User: Which surface of the target does this minibinder cover? The target is the PH domain of the human serine/threonine-protein kinase MRCK beta.

Target sequence: GTAYKGHVKVPKPTGVKKGWQRAYAVVCDCKLFLYDLPEGKSTQPGVIASQVLDLRDDEFSVSSVLASDVIHATRRDIPCIFRVTASLLGAPSKTSSLLILTENENEKRKWVGILEGLQS

Starting binder, 63 residues: NSEEEEDARDMIENLLYFIEVGEERSEIREGIEVHRDYFIKEYGDKEFAEKFYEYQMRILEEN

Predicted starting complex, target first:
């Protein structure tokens, strides 16, 4: 079942205007699903996630951001950012590092607590 | 250009934040190097990147 879910922001893709974009994240079955947030819709059955991270991966980690991780975060946002590192689902040699910006520090603590609970 | 100046302003705010919270200085220096690489990669502006690198290093040394 779903361990946690909610609206977050993630960095815009390389080569697109800098900043953050809205996304929907779901932690379920030791996977982190990241969905584009289509206008007027939530995530739906049959909608393909833009990224899926395998949290059973040996490389899975959750950490605070380092100075080298952030380029375009405002000072107000930095305390609300955390990093998830894990392999893409089905590609254990392809480790990905994802920055997640939460609405506030309380939401960051909830996400981090859930994710840390999955580390073994 | 005005986009470079906006990025630089954001980077200075980030630098000051990490200094304030006591991030390890080696990690802060690594971030300053990433900022330099960003300007070279995204704007092709080596002269600005190096000048801004020196500026950030001076701020770090003064704090």
């Amino acid at each position: 079942g779903t361990a946690y879910k909610g609206h977050v922001k993630v960095p815009k893709p390389t080569g697109v205007k800098k900043g953050w974009q809205r996304a929907y994240a779901v932690v379920c079955d030791c996977k982190l699903f990241l969905y584009d947030l289509p206008e007027g819709k939530s995530t739906q059955p049959g909608v393909i996630a833009s990224q899926v991270l395998d949290l059973r991966d040996d490389e899975f980690s959750v950490s605070s951001v380092l100075a080298s991780d952030v380029i375009h975060a405002t000072r107000r946002d930095i305390p609300c950012i955390f990093r998830v590192t894990a392999s893409l689902l089905g590609a254990p040699s392809k480790t990905s590092s994802l920055l997640i910006l939460t609405e506030n520090e309380n939401e960051k603590r909830k996400w981090v607590g859930i994710l840390e609970g999955l580390q073994s | 250009n005005s986009e470079e100046e906006e990025d630089a302003r954001d980077m200075i705010e980030n630098l000051l934040y990490f200094i304030e919270v006591g991030e390890e200085r080696s990690e802060i220096r690594e971030g300053i190097e990433v900022h330099r690489d960003y300007f070279i990669k995204e704007y092709g502006d080596k002269e600005f990147a190096e000048k801004f690198y020196e500026y950030q290093m001076r701020i770090l040394e003064e704090n």

Model: The site is a patch of loops and short helical segments, mainly target residues V65 to P79, that mixes hydrophobic side chains with polar and basic ones. All structures and binding effects here are computed, and however reasonable they seem, none has been measured.

User: What does F18V do in the binder's first helix?

Model: The starting design has no reliable pose, so the partners of F18 are unknown. The candidate is predicted to bind more weakly and is dropped. It has no reliable pose either, though valine's smaller size and poor helix propensity may matter.

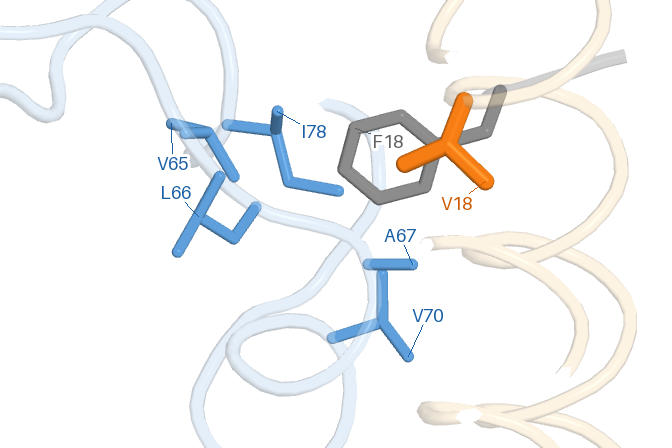
F18V near target L66, V70 and I78, with the old side chain gray, the new one orange and target residues blue. In every panel, a dashed line is a polar contact in that particular model; a bond that most other predictions lack is treated as absent in the text.

User: And F18L?

Model: Replacing the same unplaced phenylalanine, it also scores below the start, which stays the working design. The pose remains uncertain. Leucine suits helices, so both results together suggest that the large aromatic ring is what counts.

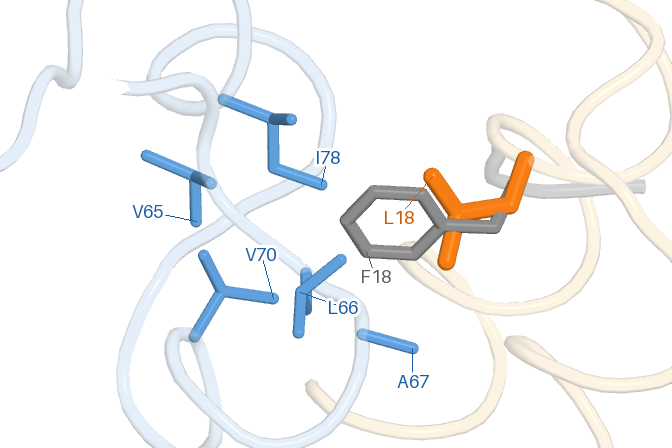
F18L near target L66, V70 and I78.

User: What about E13D+E27D+V34A, across the first two helices?

Model: The old residues have no assignable contacts. The combination is predicted to be neutral and is not kept. There is still no dependable pose to interpret.

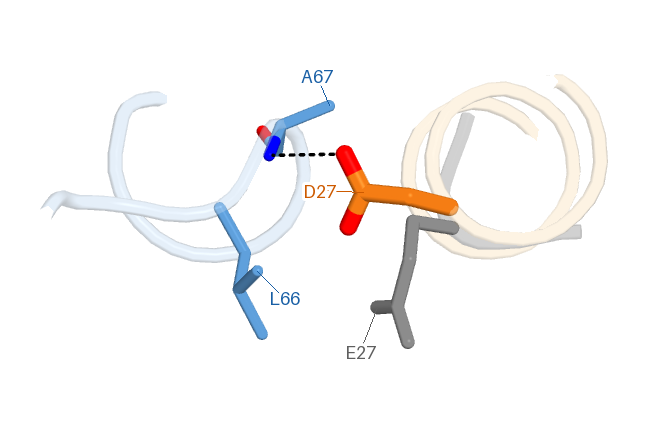
E27D beside target L66 and A67.

User: How does E23M+S26K+E42D fare?

Model: Binder E23 lies in a loop, and S26 and E42 in the second helix, all without known partners. The candidate scores about level with the start and is set aside. Its placement is likewise unresolved.

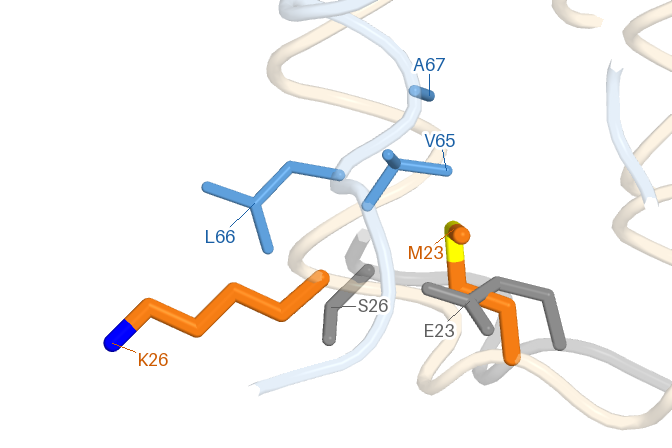
E23M+S26K near target V65, L66 and A67.

User: What happens with S2P+E13D+Y38F?

Model: Binder S2 and E13 sit in the first helix and Y38 in the second, again without defined contacts. This candidate is predicted to bind more tightly and becomes the working design.

A pose now emerges: binder D13 rests against target R75, binder F38 meets target I71 and H72, and binder P2 has no consistent partner. Removing the tyrosine hydroxyl may suit the hydrophobic isoleucine, but no substitution is isolated here.

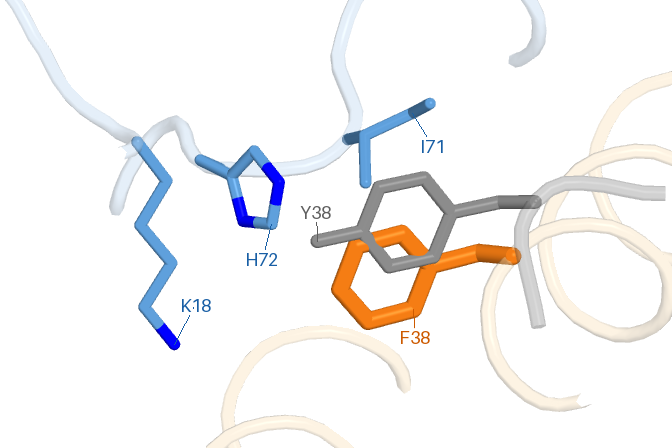
Y38F with target K18, I71 and H72.

User: And D10I+R25K+V34A+Q56E, spread over all three helices?

Model: Of these, only V34 steadily touches the target, at S68 and I71. The set is expected to help, and all four substitutions carry forward.

Binder I10 now lies against target H72, A34 retains only target S68, and K25 and E56 make no lasting contact. Binder D7 also leans on and hydrogen-bonds to target H72, while binder N14 shifts a hydrogen bond from the backbone of target R75 to that of I71. The smaller alanine may let the helices settle differently, although V34A was also part of an earlier neutral set.

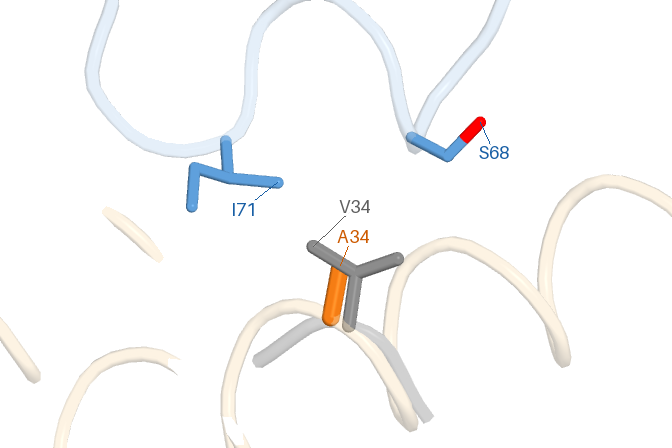
V34A beside target S68 and I71.

User: What does reverting two positions, I10D+F38Y, do?

Model: Binder I10 touches target H72, and F38 touches target I71. Predicted binding is essentially unchanged, so the working design stands.

Binder D10 forms a salt bridge with target K18, Y38 touches target K17 and I71, and binder E3 and D7 pair with target K17. Meanwhile, binder D7 loses target H72, and N14 loses a hydrogen bond to the backbone of target V70. Gains and losses may cancel, and neither I10 nor F38 appears indispensable.

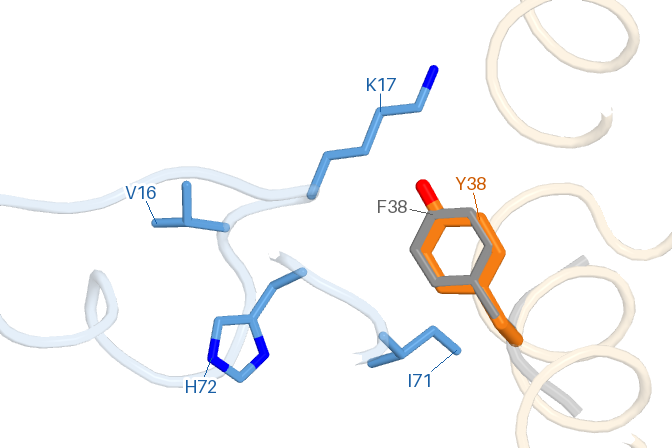
F38Y with target V16, K17, I71 and H72.

User: What about shortening two acids in the second helix, E27D+E42D?

Model: Binder E27 rests on target L66, while E42 only grazes target V16. The pair is predicted to be beneficial and joins the working design.

D27 keeps target L66, and D42 has no stable contact. Target H72 gains binder F38 but loses binder D7. Shorter side chains may seat the helix better, but the contacts give no clear explanation, and both substitutions appeared earlier in neutral sets.

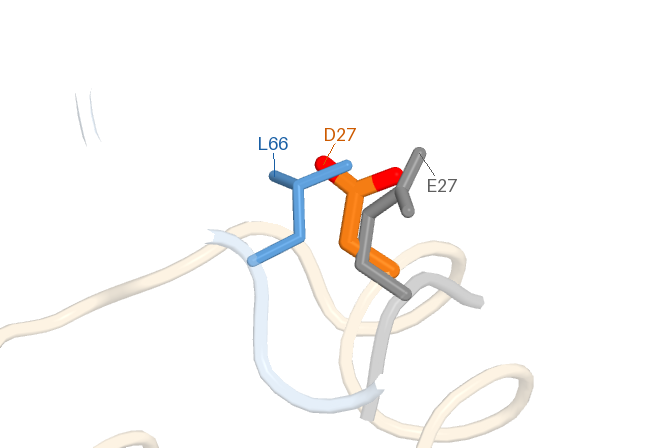
E27D beside target L66.

User: How does D7E+M11F+D27R compare?

Model: Binder D7 has a salt bridge with target K18, M11 in the first helix touches target I71, and D27 touches target L66. The candidate scores slightly below the working design and is not adopted.

E7 keeps the bridge and hydrogen-bonds to target H72, and F11 reaches target I71 and H72, but R27 merely brushes target L66 and A67. Binder D13 loses target R75, and binder E23 loses both target L66 and a hydrogen bond to the backbone of target A67. These losses may narrowly outweigh the gains.

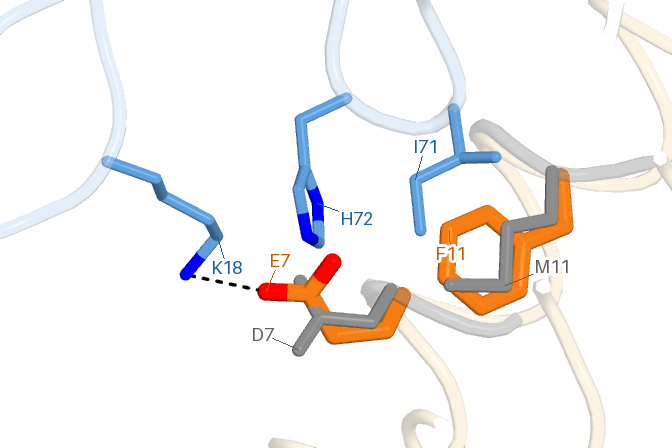
M11F+D7E with target K18, I71 and H72.

User: And Y17Q+A34F?

Model: Binder Y17, in the first helix, lies against target R75, I78 and P79, and A34 against target S68. The candidate is far less likely to bind, by the model, and is discarded. It can no longer be placed reliably. Losing a broad aromatic contact, crowding a tight spot with phenylalanine, or both could be responsible.

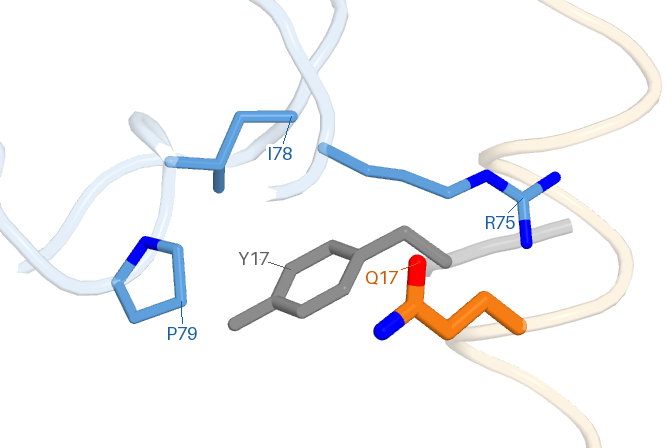
Y17Q with target R75, I78 and P79.

User: What does E23D do alone?

Model: This loop glutamate touches target L66 and hydrogen-bonds to the backbone of target A67. The substitution is expected to help and is kept. Yet D23 only skims target L66 and lacks the hydrogen bond, so the contacts do not explain the gain. Aspartate may simply suit the loop's shape.

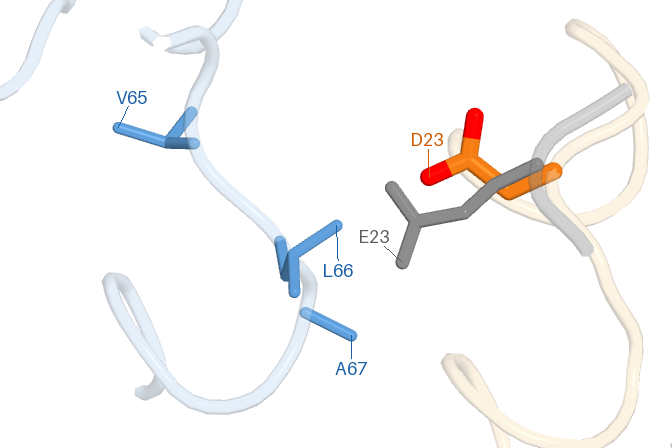
E23D near target V65, L66 and A67.

User: What about G31H, in the second helix?

Model: Binder G31 lightly touches target A67, S68 and I71. With histidine, the design is predicted to bind far more weakly, so glycine stays. No trustworthy pose remains, probably because the helix passes too close to the target to fit a ring here.

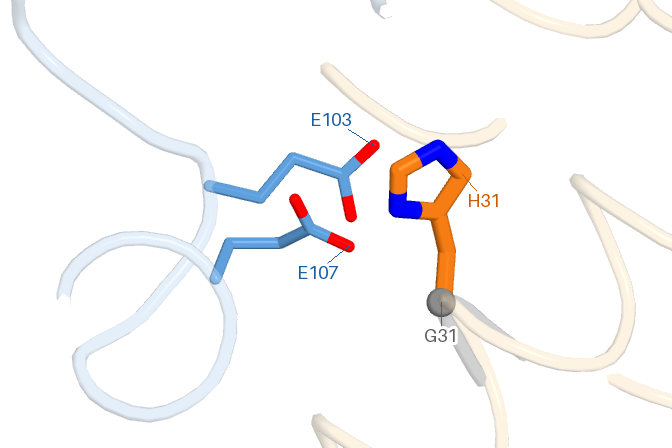
G31H with target E103 and E107, the old binder laid onto the new pose.

User: How does D7Q+A34Y fare?

Model: Binder D7 currently pairs with target K18 and touches target H72, while A34 touches target S68. The combination is predicted to be strongly deleterious and is rejected. The pose again becomes uncertain. Both candidates with an aromatic residue at binder position 34 fare this way, which suggests crowding, though neither isolates it and losing the charge at position 7 may contribute.

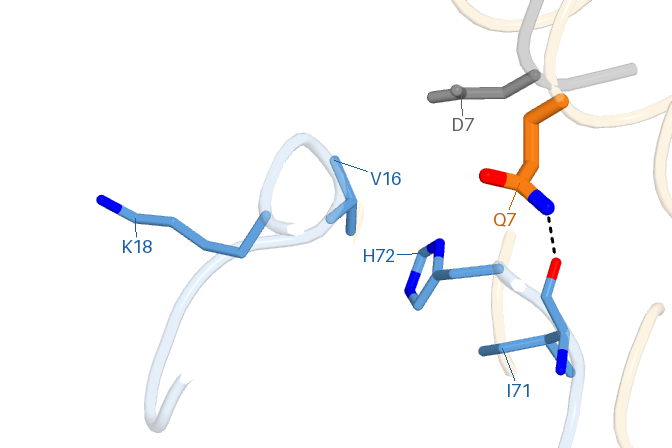
D7Q with target V16, K18, I71 and H72.

User: And D7E alone?

Model: Binder D7 starts with the same partners, target K18 and H72. The candidate scores above the working design and replaces it.

E7 hydrogen-bonds to target H72 and gives up the salt bridge. Binder I10 also loses target H72, and A34 loses target S68. Glutamate's extra reach may give better geometry at the histidine. The earlier small setback involving D7E may therefore reflect its companion substitutions or the different background.

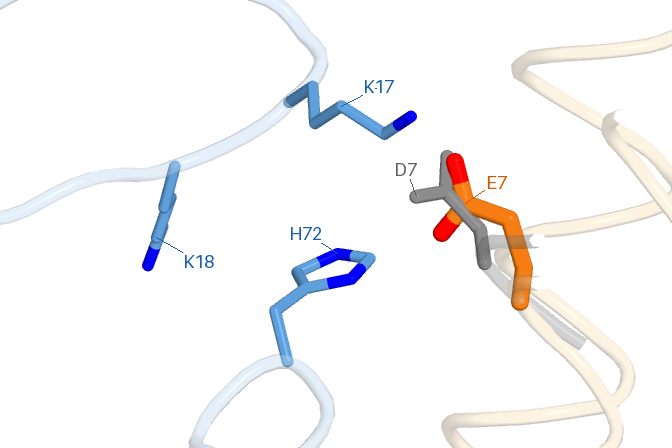
D7E with target K17, K18 and H72.

User: Which design is best overall, and what does this target want?

Model: The best carries S2P+D7E+D10I+E13D+E23D+R25K+E27D+V34A+Y38F+E42D+Q56E. It is predicted to bind far more tightly than the start, with a confidently modelled interface.

Final sequence: NPEEEEEARIMIDNLLYFIEVGDEKSDIREGIEAHRDFFIKDYGDKEFAEKFYEYEMRILEEN

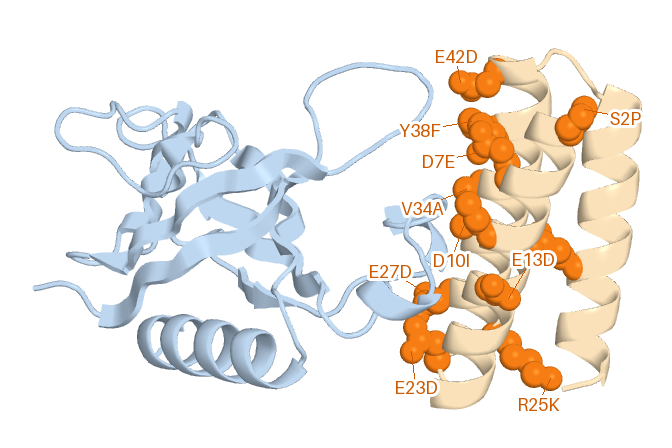
The final complex, with the target pale blue, the binder pale orange and side chains that differ from the start as orange spheres.

The predictions favor an aromatic center on the binder's first helix: Y17 against target R75, I78 and P79, and F18 against target L66, A67, V70 and I78. Beside them, the amide of binder N14 hydrogen-bonds to the target backbone at V70, I71 and A73. From the second helix, the rings of H35 and F38 cover target I71, with F38 also reaching target H72.

Around this center they favor acids: glutamate at binder position 7 for target H72, D13 and the salt-bridging E20 for target R75, and short aspartates at binder positions 23 and 27 near target L66.

They disfavor smaller aliphatic residues at binder position 18 and bulk in place of G31. Less certainly, since the evidence comes from combined substitutions, they favor keeping binder Y17 aromatic and position 34 small.